# Side chains at the interface of a minibinder and a HAD family hydrolase

The target is a HAD family hydrolase from Corynebacterium, possibly a single domain of the full protein. Its site includes β-strands that pair with the first strand of an 86-residue minibinder, an N-terminal helix that lies against the binder's helices, and several nearby loops.

Target sequence: MPEERAMELFQVYLKHYADSWRAYPDAVDALRRALATSATVGIFTNGAQDLQKDKLVRTGLWDDRLVMFATAQLGAAKPQPASYAAVLERLALPAESVLVIGDSLRNDVLGSRAAGMHAIHLDRTGAGEVASLREIEFA

Starting binder: MKAFGYVGVEPADKKAQQILFNVFKDASAEELRYIFKFGYEEFYEKGKISDYAFFLKILKRVAKSMEEDPAFREVIKIVEDAQRRL

Modelled complex:
């Protein structure tokens, strides 16, 4: 009985947790602006593709033009060098043509730069290179 | 190529956190131990590390609200051990 009730409570938690997800307005704007260019636009995230994609779909951030690079499917997680190498291999692009925008200094910025990519550190508290995705120009 | 890290979804606000707290607030210590196990399976084992960290924060708040009871103090210890491993 305790395990059964615990599972019922956990399912209620999962529903409310998913209902609490919100897209940052600056992310909606930035993805739209990036997709309006000729560049390939993608999501590069640690974790499982289906689960990470579901959150983006539910919050209105997903667009079928986006390319998902989820590390469970890549075979290596950030900041392992192999994760960045796998992205570059799939894109068939030189590292210097890739810009990574992320909030993890280690995983998104330092790791990407070590792989030869460009990176921008987003920190909405102001401790990064930009405080909002609205500050990024997509040419 | 413009690649975005997982920067587009904001953390649950204080109102959402209170709702999530209220889901567990009347659970027994035994039920919270099962809930801890379910969260480990659903979040940690599936690579949802930030979701797991958030879940552990909520679970700890619930257990701390009952910390006068030794059984809930044991739940607090289990949760805090898990937090240190992140």
């Amino acid at each position: 009985m305790p395990e059964e009730r615990a599972m019922e409570l956990f399912q209620v938690y999962l529903k409310h947790y998913a209902d609490s997800w919100r897209a940052y307005p600056d992310a909606v704007d930035a993805l739209r602006r990036a997709l309006a260019t000729s560049a390939t636009v993608g999501i590069f995230t640690n974790g499982a593709q289906d689960l990470q994609k579901d959150k983006l779909v539910r919050t209105g951030l997903w667009d079928d033009r986006l390319v998902m690079f989820a590390t469970a499917q890549l075979g290596a997680a950030k900041p392992q060098p192999a994760s960045y190498a796998a992205v570059l291999e799939r894109l068939a692009l030189p590292a210097e043509s890739v810009l990574v925008i992320g909030d993890s200094l280690r995983n998104d910025v330092l790791g990407s730069r070590a792989a030869g990519m460009h990176a921008i550190h987003l920190d909405r508290t102001g401790a990064g290179e930009v405080a909002s995705l609205r500050e990024i120009e997509f040419a | 190529m413009k690649a975005f890290g997982y920067v587009g979804v904001e953390p649950a606000d204080k109102k959402a956190q209170q709702i999530l707290f209220n889901v567990f607030k009347d659970a027994s210590a035994e039920e919270l131990r099962y809930i801890f196990k379910f969260g480990y399976e659903e979040f940690y084992e599936k690579g949802k590390i930030s979701d797991y960290a958030f879940f552990l924060k909520i679970l700890k708040r619930v257990a701390k609200s009952m910390e006068e009871d030794p059984a809930f103090r044991e739940v607090i210890k289990i949760v805090e051990d898990a937090q240190r491993r992140l």

All structures, and all judgments of whether a change strengthens, weakens or preserves binding, are computed rather than measured. Each step starts from the best design so far. Target residues are labelled as such, and all others belong to the binder.

## Around target Tyr13

The first step is Ile58→Thr, in the third helix, where isoleucine rests against target Tyr13. Predicted binding is about the same, and the change is not kept. Threonine still reaches the ring, which suggests that a smaller branched side chain suffices.

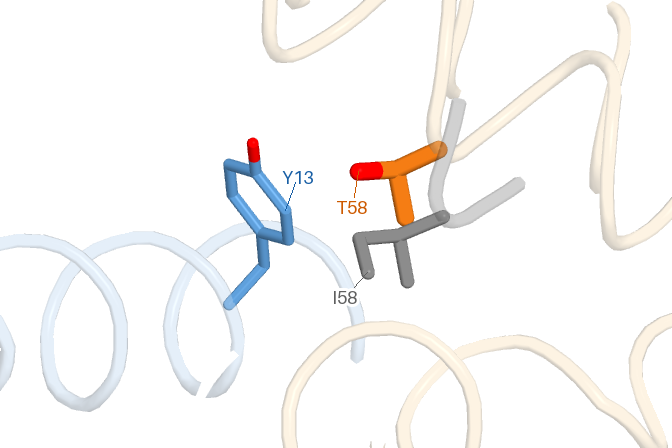
Ile58→Thr beside target Tyr13, with the old side chain gray, the new one orange and target residues blue. Here and below, any dashes link polar atoms that lie close in one sampled model; the text counts only contacts that most of the models share.

Phe43→Asp replaces a second-helix ring nestled among target Phe10, Tyr13 and Leu14. The calculation strongly disfavors it, so Phe43 stays. The variant cannot be placed reliably on the target, but a likely cause is the exchange of a large nonpolar surface for a charge that is costly to bury.

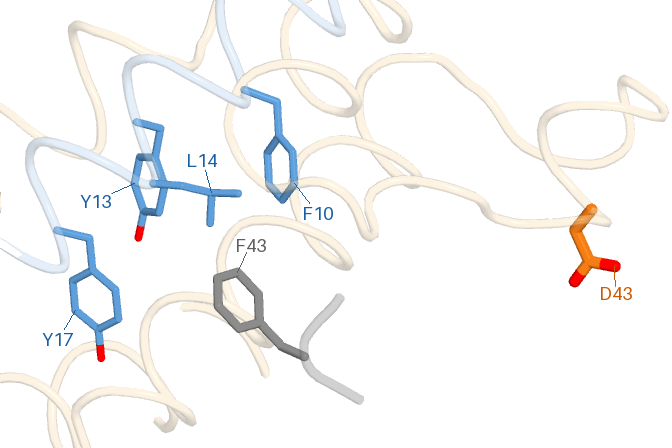
Phe43→Asp, overlaid on the earlier design's pose, with target Phe10, Tyr13, Leu14 and Tyr17.

## The target's first helix and the loop beyond it

In Glu10→Ser/Tyr34→Phe, the original loop glutamate touches target Arg22 and Tyr24, while the second-helix tyrosine covers target Pro2, Glu3 and Ala6. Predicted binding holds level, and neither change is adopted. Serine adds a hydrogen bond to the backbone of target Arg22, while Pro11 loses contact with target Tyr24. Phenylalanine preserves the tyrosine's packing, so the hydroxyl appears dispensable.

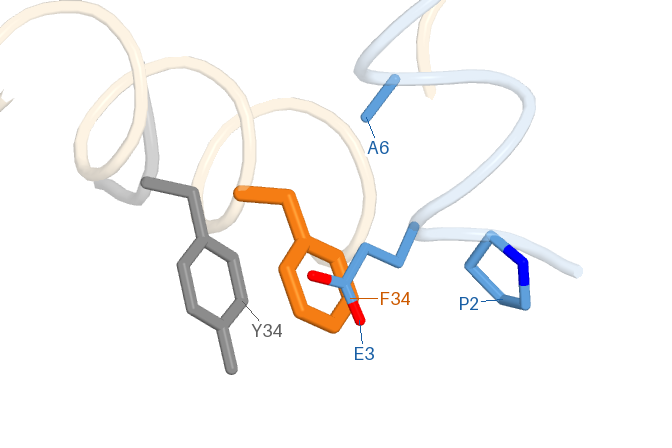
Tyr34→Phe with target Pro2, Glu3 and Ala6.

Glu10→Leu alters the same glutamate beside target Arg22 and Tyr24. The calculation has no clear preference, and Glu10 remains. Leucine keeps both contacts and the main-chain hydrogen bond to target Arg22, suggesting that the charge matters little.

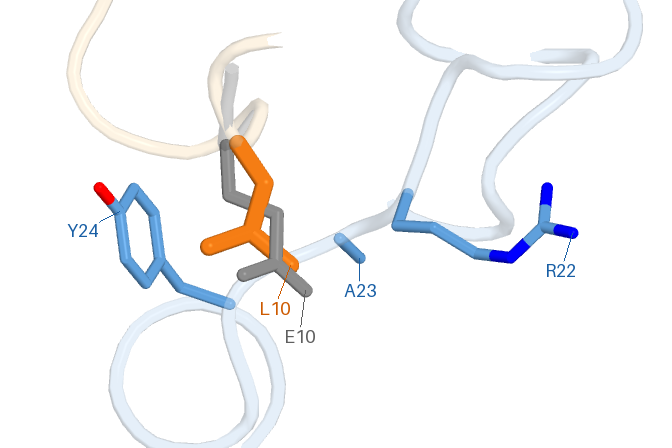
Glu10→Leu with target Arg22, Ala23 and Tyr24.

Next comes Asp26→Thr/Glu31→Phe. The loop aspartate only grazes target Arg5, whereas Glu31, in the second helix, forms a salt bridge with it and touches target Pro2. With predicted binding essentially unchanged, the pair is set aside. Thr26 makes no lasting contact, but Phe31 spreads over target Pro2, Arg5, Ala6 and Leu9, and Lys37 pairs with target Glu3. These gains may offset the lost salt bridge and reduced packing by Val23 and Ile35.

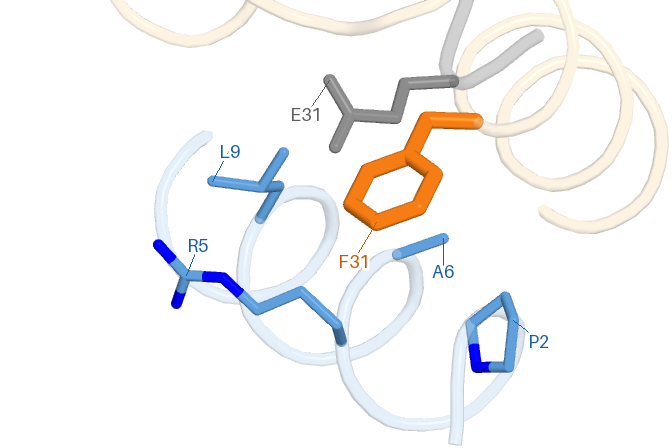
Glu31→Phe with target Pro2, Arg5, Ala6 and Leu9.

## The paired strands and the helical face

Met1→Arg/Phe4→Tyr/Phe38→Tyr spans both surfaces. In the strand, Met1 touches target Phe69, Leu91 and Val98, and Phe4 fills a pocket that includes target Leu31, Val41, Ile101 and Phe138. Phe38 lies along the target's first helix. Predicted binding is similar, and the changes are dropped.

The modelled strand, however, slides by two residues: Tyr4 takes the place of Lys2 beside target Ala39, Leu99 and Phe138, and Ala3 inherits several of Met1's contacts. Pairing in this new register may compensate for the old contacts. Tyr38 hydrogen-bonds to the backbone of target Glu3.

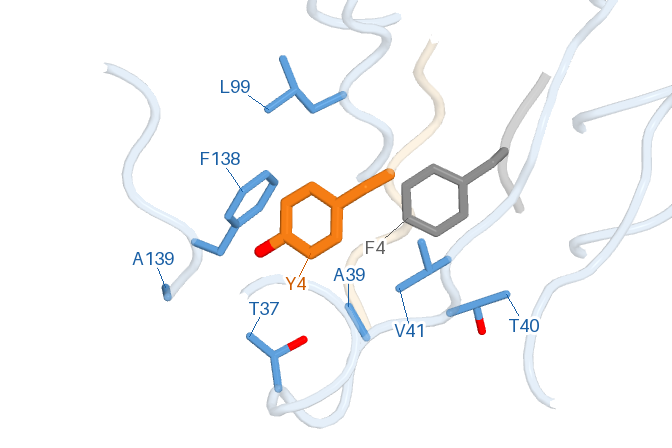
Phe4→Tyr, with the old binder overlaid on the new pose, near target Ala39, Thr40, Leu99 and Phe138.

The next step is Leu20→Trp/Tyr34→Asn/Lys46→Val. Leu20, in the first helix, meets target Tyr13, His16 and Tyr17; Tyr34 covers the start of that target helix; and Lys46 brushes target Ala48 and Leu51. Predicted binding is weaker, so none is retained. Trp20 reaches target Ser20 and bonds to the backbone of target His16, but Asn34 touches only target Glu3, Val46 has no stable partner, and Ile58 loses target Tyr13. Removing the ring at 34 or crowding position 20 could each be responsible.

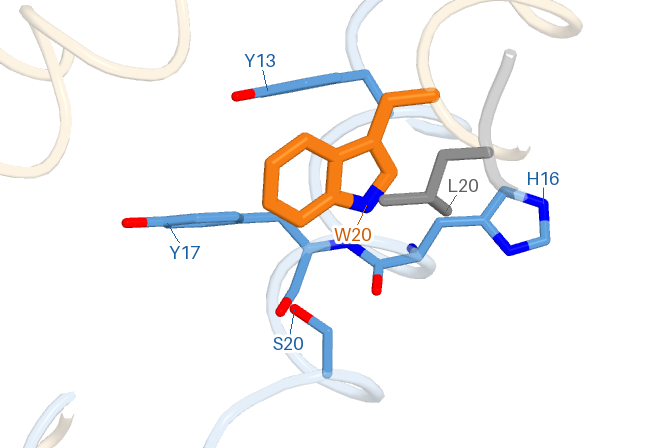
Leu20→Trp with target Tyr13, His16, Tyr17 and Ser20.

Ala3→Val/Phe24→Leu/Tyr34→Phe alters a strand alanine against target Val100, a first-helix ring against target Leu9 and Tyr13, and the same tyrosine. The calculation rates this about equal, and the starting design stands. Val3 adds target Phe44, while Leu24 and Phe34 keep their predecessors' partners, consistent with tolerance for conservative nonpolar swaps.

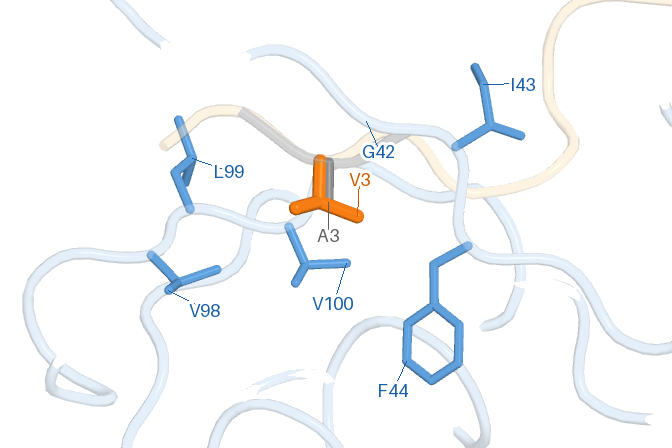
Ala3→Val among target strand residues including Phe44 and Val100.

Just past the strand lies Gly5→Tyr/Tyr6→Gln. Gly5 shares a backbone hydrogen bond with target Ile101, and Tyr6 leans on target Thr45, Gln52, Lys55 and Leu56. Predicted binding hardly moves, and the pair is not taken up. Tyr5 finds no consistent partner, Gln6 merely skims target Asp103, and Met1 loses several interactions. The contacts do not explain why these losses cost so little.

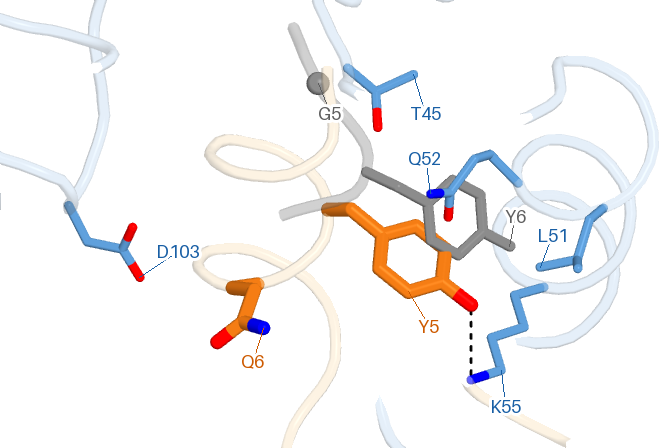
Gly5→Tyr/Tyr6→Gln, with the old binder overlaid on the new pose, near target Thr45, Gln52, Lys55 and Asp103.

Ala3→Val/Glu10→Ser/Arg85→Asn revisits the residues beside target Val100 and Arg22, and includes a fourth-helix arginine with no persistent contact. The computed result is a near tie, so nothing carries forward. Val3 again reaches target Phe44, Ser10 again bonds to the backbone of target Arg22, and Asn85 stays off the interface. Extra contacts need not mean stronger predicted binding.

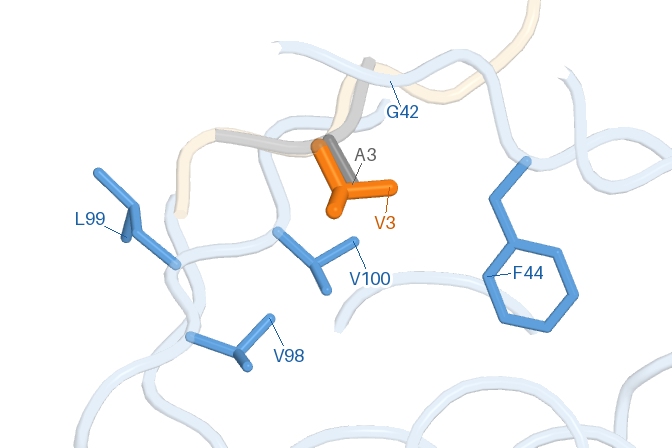
Ala3→Val with target Gly42, Phe44, Val98, Leu99 and Val100.

Phe4→Val/Ala16→Tyr/Ile35→Trp changes the strand's pocket ring, a first-helix alanine at the edge of target Ser20, and a second-helix isoleucine on target Ala6 and Leu9. The combination is disfavored by the calculation and discarded. Val4 keeps its backbone pairing but loses the pocket, while Tyr16 hydrogen-bonds to target Arg22 and Trp35 reaches target Phe10. The lost packing may matter, although Tyr4 also leaves this pocket, in a shifted strand, without a net penalty. Either bulky newcomer could contribute too.

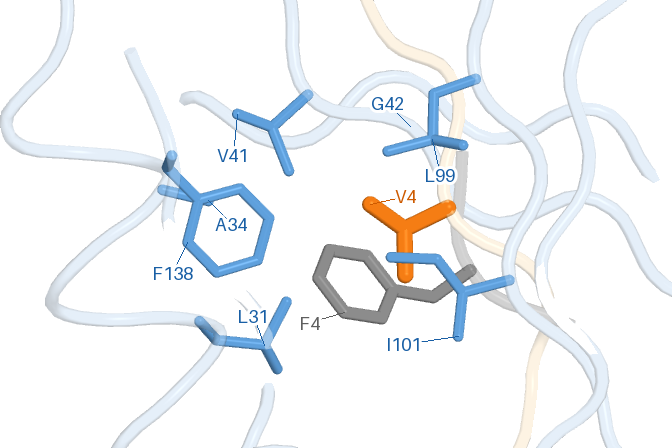
Phe4→Val with nearby target residues including Leu31, Val41, Ile101 and Phe138.

## The binder's loops and neighboring contacts

Gly8→Leu places a side chain on a loop residue whose only contact is a backbone hydrogen bond with target Tyr24. Predicted binding is much stronger, making this the best design so far. Leu8 keeps that bond and settles against target Ala27, Leu31 and Leu56. Burying this nonpolar patch probably explains the gain, even though Tyr6 gives up some contacts, including target Leu56.

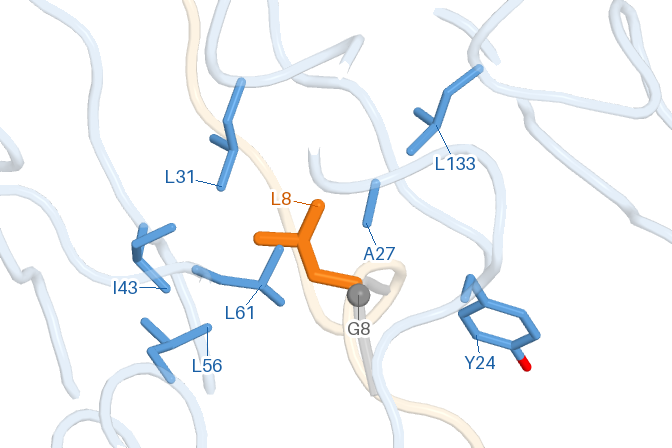
Gly8→Leu with surrounding target residues including Tyr24, Ala27, Leu31 and Leu56.

In Ala16→Gly/Lys48→Glu, the alanine scarcely reaches target Ser20, and the loop lysine lies against target Leu51. The calculation favors the pair, and both are carried forward. Gly16 remains marginal, whereas Glu48 fits against target Gly47, Ala48 and Leu51, hydrogen-bonding to the target's Ala48 backbone and Gln52. Asp51 also gains a bond to target Gln52. A carboxylate accepts hydrogen bonds that lysine's side chain cannot, so Glu48 is the likelier contributor, though it is not tested alone.

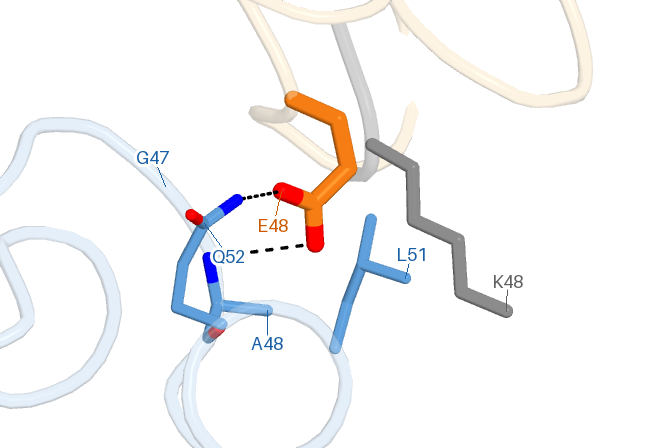
Lys48→Glu with target Gly47, Ala48, Leu51 and Gln52.

Lys2→Tyr/Tyr6→Glu/Phe38→Met follows. Lys2 lies across target Ala39, Leu99 and Phe138, Tyr6 now hydrogen-bonds to target Lys55, and Phe38 touches target Ala6, Met7 and Phe10. Predicted binding strengthens, and all three join the best design so far.

Tyr2 and Met38 preserve the earlier packing, with Tyr2 adding a bond to the backbone of target Ala139. Glu6 bonds to the target's Thr45 and Asn46 backbone, despite the like charge of target Asp103 nearby. Ile49 and Ser50 also gain backbone bonds with target Asn46. This polar network may underlie the improvement, but no single change can take the credit.

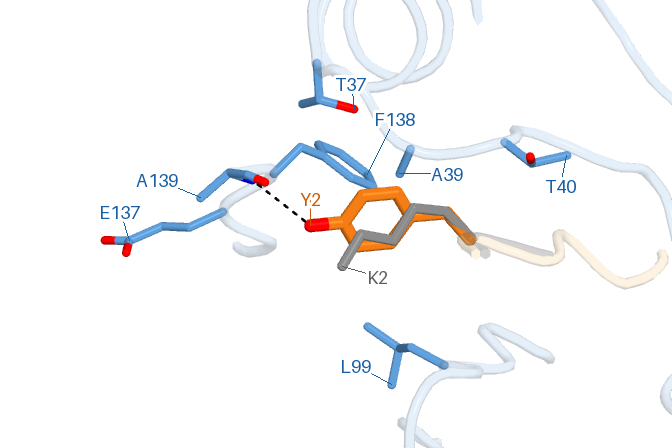
Lys2→Tyr with neighboring target residues including Ala39, Leu99, Phe138 and Ala139.

Tyr2→Lys/Ala3→Val/Leu8→Gly alters the tyrosine bonded to target Ala139, the alanine on target Val100, and the leucine on target Ala27, Leu31 and Leu56. Weaker predicted binding rules the set out. Lys2 loses target Ala39 and Ala139, Val3 shifts to target Gly42 and Phe44, and Gly8 retains only its backbone bond. Given the effect of Gly8→Leu alone, removing the leucine is probably a main cause.

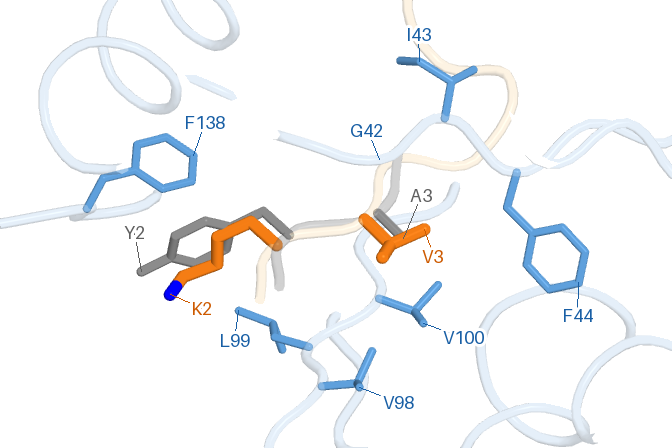
Tyr2→Lys/Ala3→Val with target residues including Gly42, Phe44, Leu99 and Phe138.

In Pro11→Arg/Glu31→Phe/Met38→Leu, the loop proline's backbone bonds to target Ser20, Glu31 pairs with target Arg5, and Met38 covers target Ala6, Met7 and Phe10. The calculation is indifferent, and the changes are left behind. Arg11 reaches target Tyr17 but approaches the positive charge of target Lys55, effects that may cancel. Phe31 keeps its packing without the salt bridge, and Leu38 matches methionine's contacts.

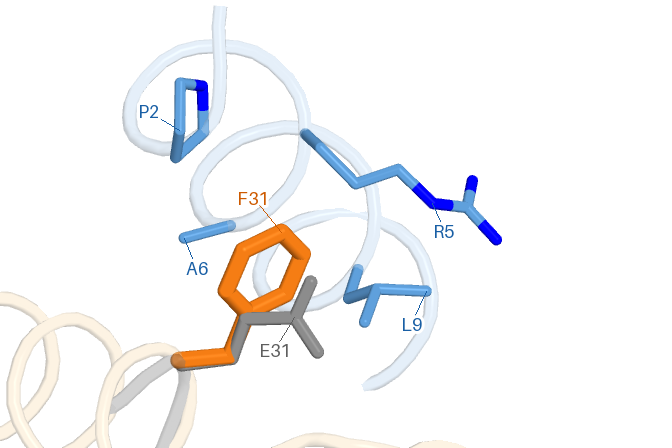
Glu31→Phe beside target Pro2, Arg5, Ala6 and Leu9.

Ser50→Asn sits early in the third helix, where serine bonds to the backbone of target Asn46 through both its main chain and its side chain. Predicted binding is comparable, so Ser50 stays. Asparagine keeps only the side-chain bond, suggesting that either small polar residue can serve.

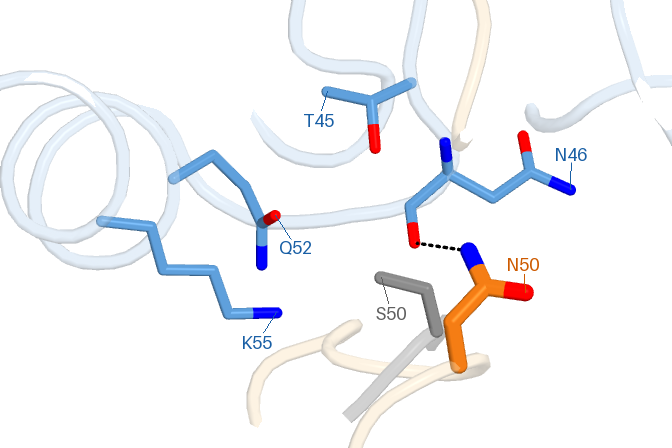
Ser50→Asn with target Thr45, Asn46, Gln52 and Lys55.

## The whole interface

The best design overall carries Lys2→Tyr/Tyr6→Glu/Gly8→Leu/Ala16→Gly/Phe38→Met/Lys48→Glu. Its predicted binding is far stronger than the starting design's, and its interface is modelled with confidence.

Final binder: MYAFGEVLVEPADKKGQQILFNVFKDASAEELRYIFKMGYEEFYEKGEISDYAFFLKILKRVAKSMEEDPAFREVIKIVEDAQRRL

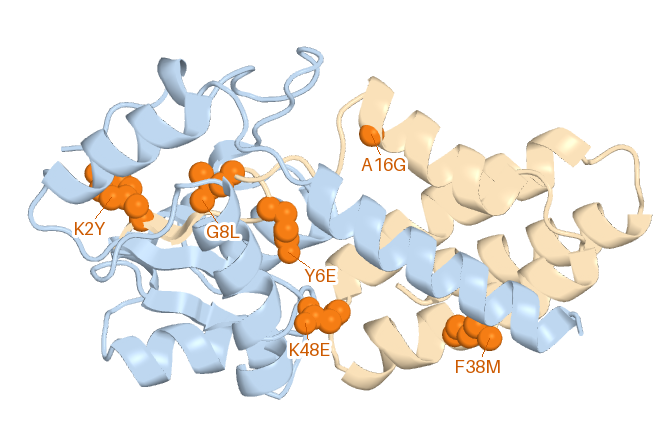
The final complex, with the target pale blue, the binder pale orange and side chains that differ from the start as orange spheres.

The predictions favor a binder that pairs its first strand with the target's strands and covers the adjoining nonpolar surfaces. The clearest preferences are for leucine at 8, against target Ala27, Leu31 and Leu56, and phenylalanine at 43, against target Phe10, Tyr13 and Leu14. Combined changes lend less direct support to aromatic rings at 2, 4 and 34, and to hydrogen-bond acceptors at 6 and 48 facing the target stretch from Thr45 to Gln52.

Positions 3, 10, 24, 31, 38, 50 and 58 appear more permissive toward the side chains tried. The calculations argue for avoiding aspartate at 43 and glycine at 8, and for caution when shrinking the rings at 4 or 34 while adding bulk to the helical face.